# Minibinder replacements against a Trm112 family protein

The target is a Trm112 family protein from Myxococcia.

Target sequence: MALEPFLLDLLVCPETRLPLRVADDVLVQRMNAAIDKEKLKDRRGQTLAPKLQTALVRADGVVAYPVWDDVPRLLVDAGILLEQLS

Starting binder sequence: SNKAELARFVRDNIEKLGGKYKIDMVAKGNTVTLTATGTTPEQLKKDVEQFVKDNGLPKGISMTTEIEDGVLVVKFFDKDGILVTLEFIAV

This is the structural model for those sequences.
Amino acid sequence: MALEPFLLDLLVCPETRLPLRVADDVLVQRMNAAIDKEKLKDRRGQTLAPKLQTALVRADGVVAYPVWDDVPRLLVDAGILLEQLS
Amino acid sequence: SNKAELARFVRDNIEKLGGKYKIDMVAKGNTVTLTATGTTPEQLKKDVEQFVKDNGLPKGISMTTEIEDGVLVVKFFDKDGILVTLEFIAV
Repeated sequence: MALEPFLLDLLVCPETRLPLRVADDVLVQRMNAAIDKEKLKDRRGQTLAPKLQTALVRADGVVAYPVWDDVPRLLVDAGILLEQLS
Repeated sequence: SNKAELARFVRDNIEKLGGKYKIDMVAKGNTVTLTATGTTPEQLKKDVEQFVKDNGLPKGISMTTEIEDGVLVVKFFDKDGILVTLEFIAV
């Protein structure tokens, strides 16, 4: 992700303003496996098509935001409810 | 340390605006693009300028604000150049 490191503190949830952290590799792999099966949707209801580069996970573990092309998509409707991976 | 103070300053500014408006953001490199719902670029400029009046800029940091083609552009910089640019889109 091509954000200047000192700006990482700006990465907060657009809905709750809770901090976001970079998803670990295991979580990204689980999300991308669900994407391959067309089983992962954002809060807009759109099925995610391209595999994620990574994701930003909210501190409470409820929602993640996708990162594609080094750009985090910090829009409420782009949020991915992680309960889908249960 | 100047960068760390600036990052916290910018975050606090965005949080204050988030209490007044819905803020969505996209960030890449040293540019943050913010979409603020329920306001205008002129009102956002006033809000940012008031935040600076209330809190002061971090030491060694300067700020410019300009509205270009309906977008509020806020640049924070030091003697060596631009550290972060905020682009506010008002809707």

All structures and binding changes here are computed predictions, not laboratory measurements.

## Strand 1 and the loop after it

The first candidate carries V26I in the binder's strand 1, where valine rests against the target's V71. With this replacement, the complex is predicted to form about as readily. The isoleucine cannot be placed reliably, so there is no evidence that its extra carbon finds anything to touch. The starting design remains the baseline.

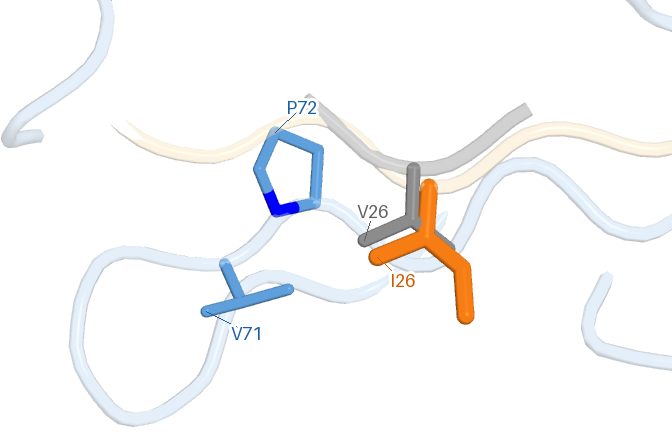
V26I near the target's V71 and P72, with the old side chain in gray, the new one in orange and target residues in blue. Each close-up shows one of several predicted models, with close polar atoms joined by dashes; some don't hold up in repeat predictions, and the text doesn't count them.

N30D changes a binder loop residue that only grazes the target's E4 and L7. What it produces is weaker predicted binding, and it is dropped. The bound arrangement is uncertain, but a new negative charge near E4 may be repelled.

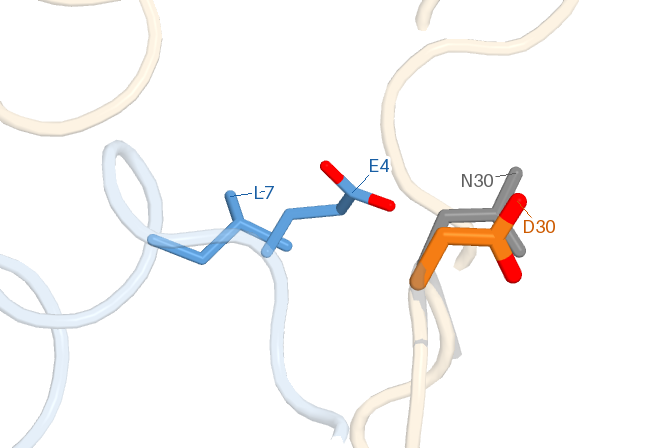
N30D with the target's E4 and L7.

The next candidate pairs V10A in helix 1 with D24L in strand 1. The valine lies against the target's L10 and the aspartate against its L75. Against the baseline, the pair is predicted to leave a poorer binder. No dependable structure emerges, and neither replacement can be blamed alone. Both are discarded.

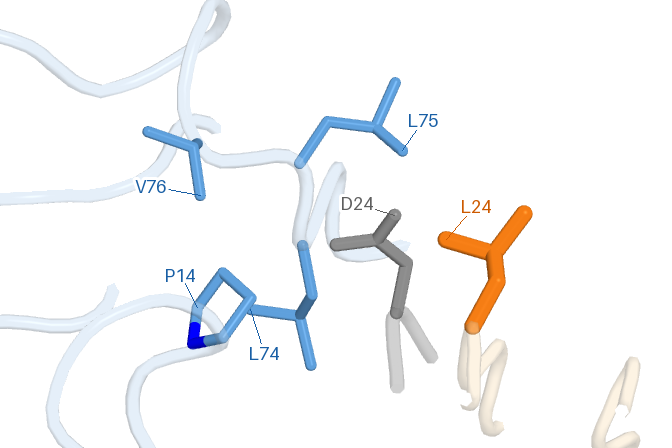
D24L with the target's P14, L74, L75 and V76.

## Helix 1 and its neighbors

I14Q and E15D come together in the binder's helix 1, where I14 brushes the target's L10 and E15 leans on its R17. If the binder takes both, the complex is expected to form less readily, so the baseline stands. The new contacts are unclear. Glutamine gives up hydrophobic surface and aspartate has less reach than glutamate, and either could matter.

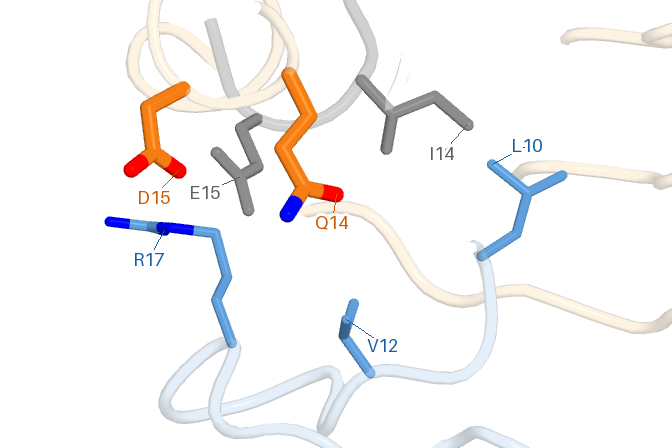
I14Q and E15D, laid onto the baseline's pose, with the target's L10, V12 and R17.

Another candidate combines R11I in helix 1 with A27S in strand 1. The arginine is in faint contact with the target's D9 and L10, and the alanine with its L3, D70, V71 and P72. The computed result is weaker binding, with no trustworthy pose. Losing a positive charge near D9 or putting a hydroxyl among mostly nonpolar neighbors might be responsible. Neither replacement is kept.

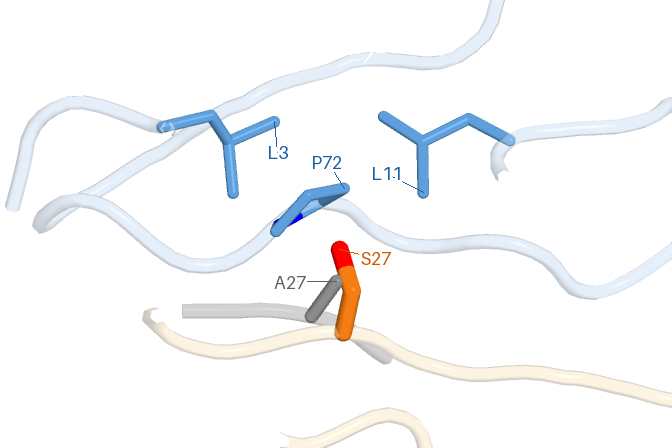
A27S with the target's L3, L11 and P72.

A7I enlarges a helix 1 residue that sits against the target's F6. This is predicted to make a poorer binder than the baseline, and alanine stays. The model cannot settle on a complex. Possibly the helix lies too close to F6 to admit a branched side chain.

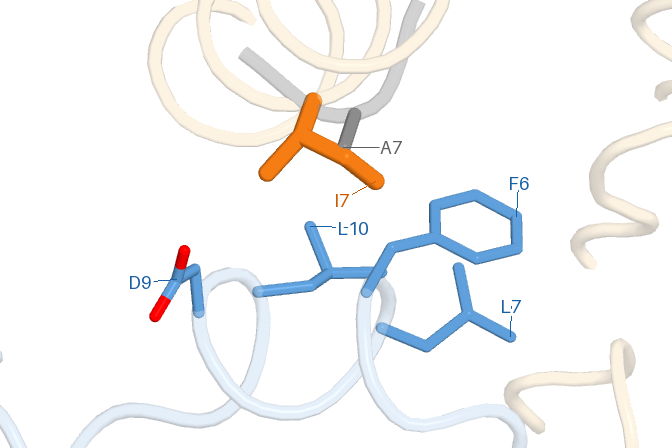
A7I with the target's F6, L7, D9 and L10.

E15K and G19A both fall in helix 1, where the glutamate lies against the target's R17 and the glycine scarcely reaches it. With these replacements, the complex is predicted to form more readily, and the candidate becomes the baseline.

K15 touches the target's V12 as well as R17, while A19 still only skims R17. The binder's R11 settles against the target's L10 and V12, and its M25 against V12, although its G29 loses a backbone hydrogen bond to the target's E4. Lysine beside arginine is no charge match, so any benefit there probably comes from its long hydrocarbon stem. Alanine may instead help by steadying the helix, and the two effects cannot be separated.

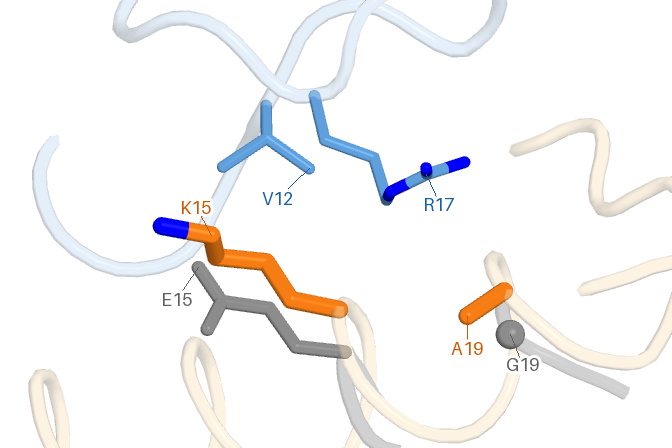
E15K and G19A with the target's V12 and R17.

K15F and G18D follow on this baseline. The binder's lysine spans the target's V12 and R17, and the glycine's backbone forms a hydrogen bond to R17. What the pair produces is much weaker predicted binding, and both are rejected. No reliable pose is found. A rigid ring may fit badly at position 15, or a carboxylate at 18, despite the positive charge nearby.

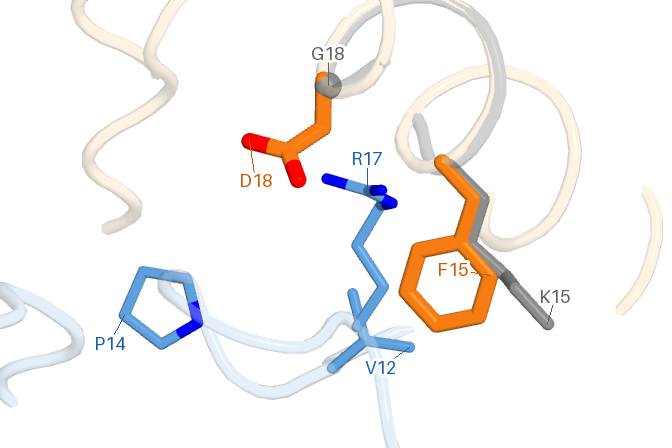
K15F and G18D, laid onto the baseline's pose, with the target's V12, P14 and R17.

K15I replaces the same lysine, accompanied by E68D in strand 3, where the binder has no lasting contact with the target. The predicted binding is essentially that of the baseline, which is retained. I15 keeps the contact with R17 but not with V12, and D68 stays clear of the target. Position 15 therefore seems to need neither a positive charge nor the V12 contact.

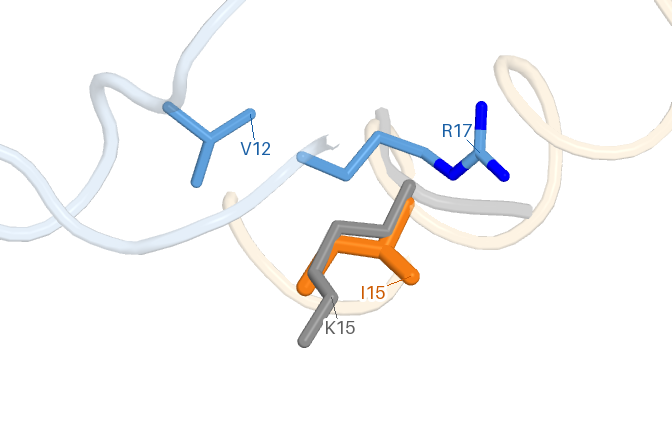
K15I with the target's V12 and R17.

## Strand pairing and the surrounding surface

A27M lengthens a strand 1 residue that, in the current baseline, nestles against the target's L11 and P72 and shares a backbone hydrogen bond with P72. If the binder takes this replacement, the complex is predicted to form far more readily. Methionine preserves those contacts and extends to the target's L7. Its flexible, nonpolar chain probably fills space that alanine leaves empty, without upsetting the pairing of binder and target strands. This candidate is the new baseline.

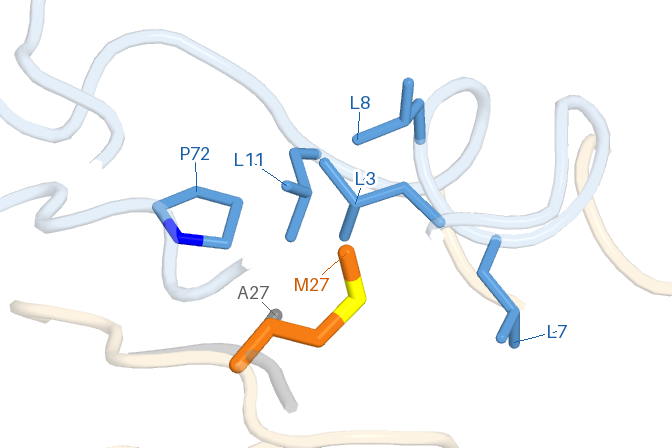
A27M with the target's L3, L7, L8, L11 and P72.

K15H returns to the helix 1 lysine that lies across the target's V12 and R17. The modelled effect is much weaker binding, so lysine stays. Histidine touches only R17. The binder's R11 gains a hydrogen bond to the backbone of the target's D9, but its M27 loses the one to P72. Isoleucine also gives up V12 at no evident cost, so the likelier cause is a ring that shifts the binder and disturbs the strand pairing.

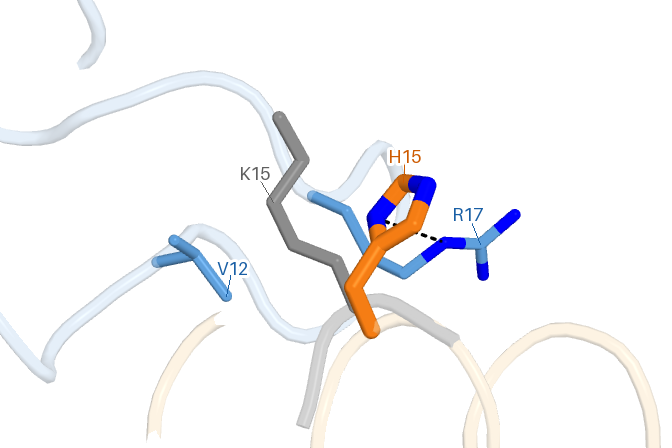
K15H with the target's V12 and R17.

E49K reverses a charge in the binder's helix 2, at a position with no persistent target contact. Against the baseline, it is predicted to leave the binder about unchanged, and it is not adopted. The lysine makes no steady contact either, which probably explains the indifference.

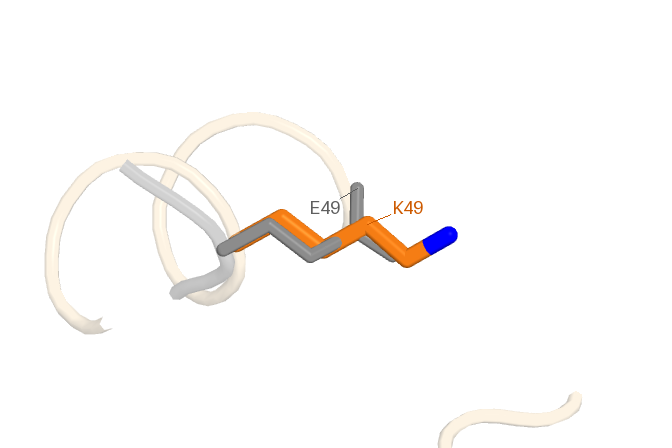
E49K, with no target residue close enough to be drawn.

A7D puts an acid in place of the binder's alanine next to the target's F6. The complex is then expected to form far less readily, and the baseline holds. No clear pose results. As with isoleucine, size may be the problem, compounded here by a negative charge near an aromatic ring and the target's D9.

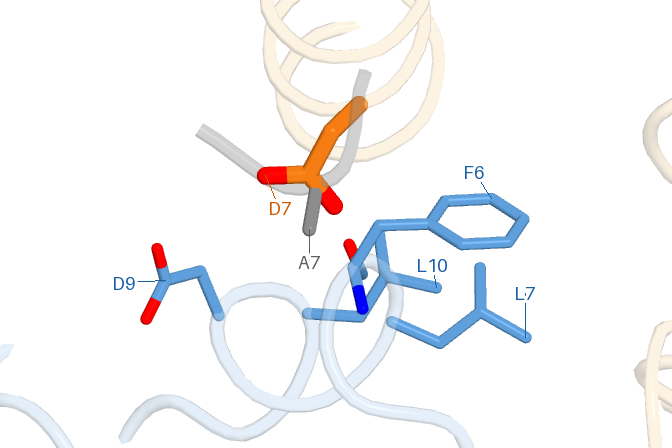
A7D with the target's F6, L7, D9 and L10.

M25A shortens a strand 1 residue that presses on the target's V12 and L74 and makes a backbone hydrogen bond with L74. What it produces is far weaker predicted binding, with no credible arrangement of the complex. Alanine could still make the backbone bond, so the missing hydrophobic side chain is the likely cause. Methionine is kept.

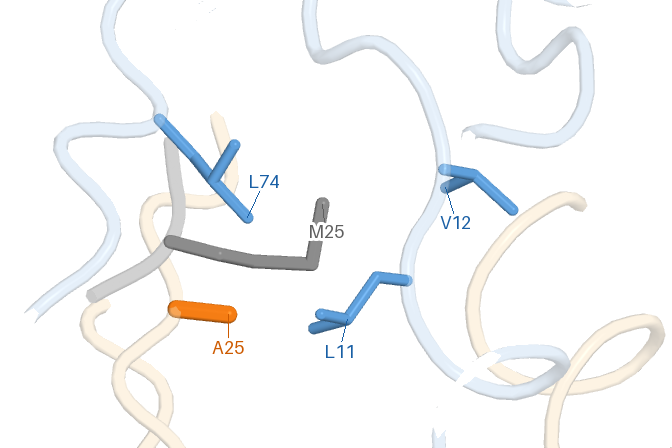
M25A with the target's L11, V12 and L74.

I23P alters a strand 1 residue in only glancing contact with the target's P14. It is predicted to give a much poorer binder than the baseline and is set aside. Proline grazes P14 too, and the binder's V32 gains a contact with the target's L11, so the contacts do not explain the loss. Proline lacks a backbone amide hydrogen and may distort the strand leading into M25.

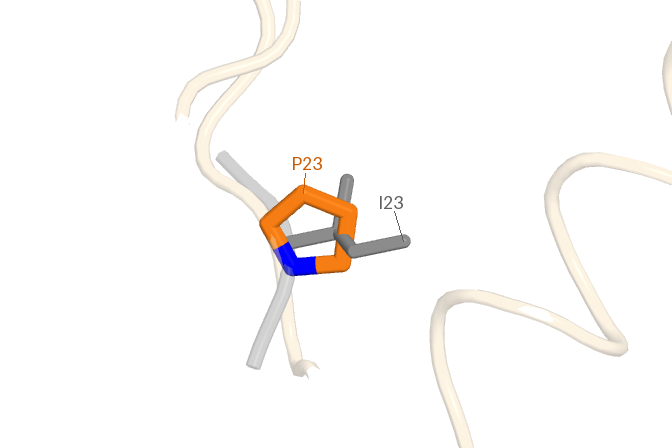
I23P, with no target residue close enough to be drawn.

## The helix face along L10, P14 and R17

G18L adds a side chain to the helix 1 glycine whose backbone bonds to the target's R17. With leucine here, the complex is predicted to form more readily, and the candidate takes over as baseline.

L18 trades the hydrogen bond for side-chain contact with the target's P14 and R17. Nearby contacts rearrange: the binder's M25 moves from the target's V12 to P14, its V84 moves from L7 to L10, and its V32 meets L11. Leucine probably covers the proline ring and the nonpolar stem of the arginine, and it also suits a helix better than glycine does.

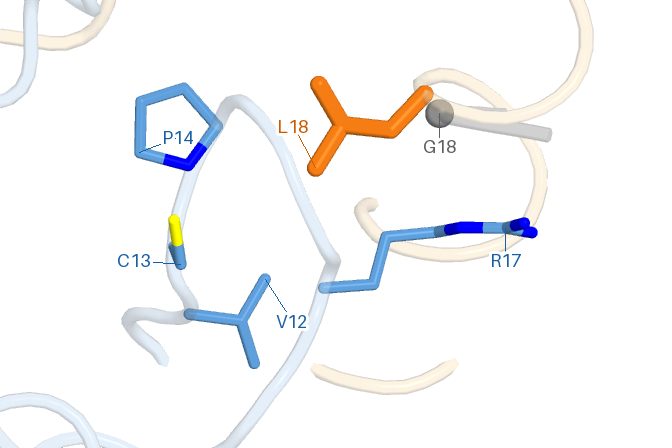
G18L with the target's V12, C13, P14 and R17.

V10R and K28R replace the binder's valine against the target's L10 and its strand 1 lysine against V71. The computed outcome is much weaker binding, and neither is carried forward. The pose is unresolved. A large charged group beside L10 is the more drastic change, but K28R cannot be excluded as a cause.

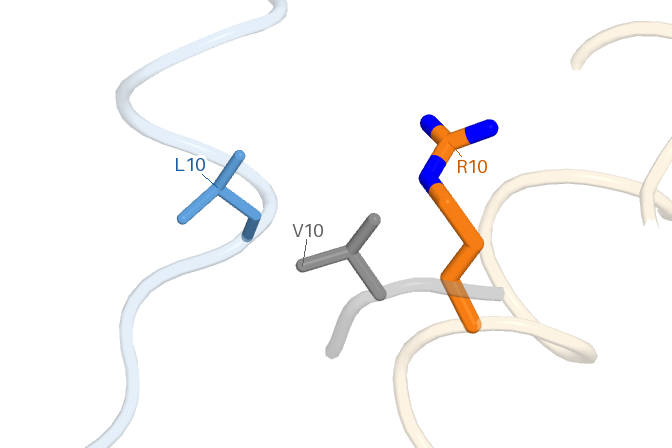
V10R, laid onto the baseline's pose, with the target's L10.

V10P changes the same valine, again at the contact with the target's L10. Against the baseline, it is predicted to leave a far poorer binder, and it is dropped. There is no firm structure to inspect, but proline in the middle of helix 1 probably kinks the surface presented to the target.

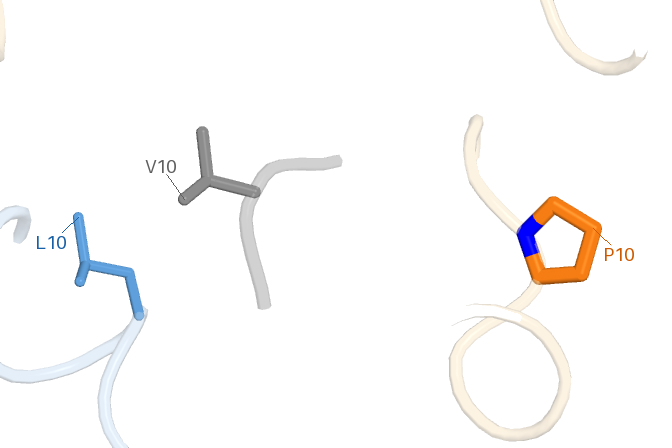
V10P, laid onto the baseline's pose, with the target's L10.

V10N puts a polar residue of similar size in place of the valine facing the target's L10. The complex is predicted to form about as readily, so the baseline is unchanged. Asparagine still rests on L10. The binder's K3 gains a salt bridge with the target's E4, its A7 touches D9, and its R11 bonds to the D9 backbone. Meanwhile, its V32 and V84 lose contact with the target's L11 and L10, respectively. These shifts may cancel out, and position 10 does not appear to demand a hydrophobic side chain.

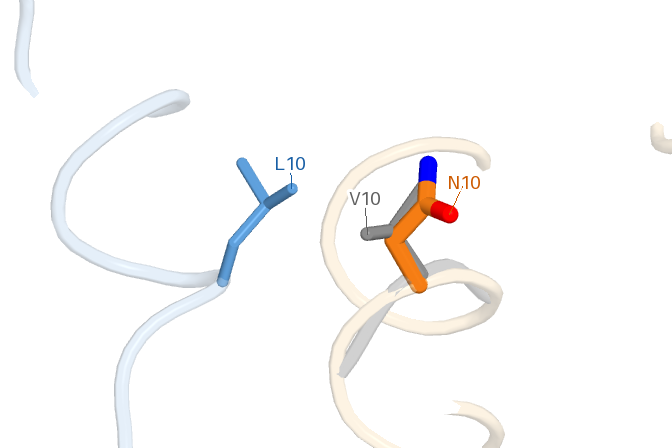
V10N with the target's L10.

## What the target wants from a binder

The best design carries E15K, G18L, G19A and A27M. It is predicted to bind far better than the starting design, through a confidently modelled interface.

Final binder sequence: SNKAELARFVRDNIKKLLAKYKIDMVMKGNTVTLTATGTTPEQLKKDVEQFVKDNGLPKGISMTTEIEDGVLVVKFFDKDGILVTLEFIAV

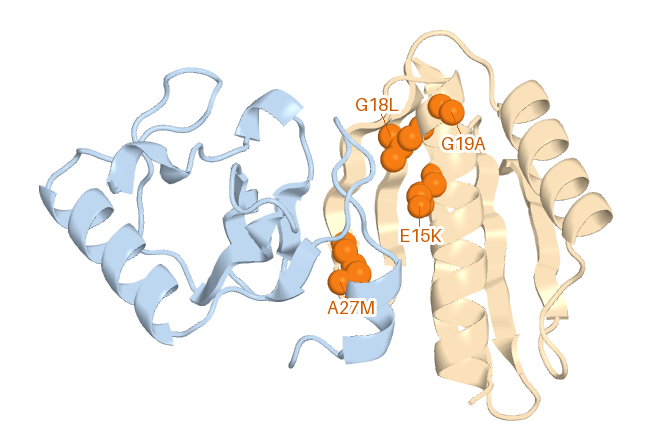
The whole final complex, with the target in pale blue, the binder in pale orange and the side chains that differ from the start as orange spheres.

The predictions favor a binder whose strand 1 pairs with the target's backbone at P72 and L74 and carries long hydrophobic side chains. The binder's M27, the largest predicted gain, reaches the target's L7, L8, L11 and P72 in the final design. Its M25 covers P14 and L74 and should not be cut back to alanine. On either side, the binder's D24 and K28 touch the target's L75 and V71, while its N30, V32 and V84 add contacts along the stretch from F6 to L11.

In the binder's helix 1, the predictions favor a small alanine at 7 against the target's F6, a compact valine or asparagine at 10 against L10, and leucine at 18 over P14 and R17. Lysine or isoleucine serves at 15, and R11 lies along the target's L10 and V12. The predictions count against proline at binder positions 10 and 23, isoleucine or aspartate at 7, aspartate at 30, and histidine at 15, where other rings are also suspect. Replacements away from the interface, at 49 and 68, show no predicted benefit.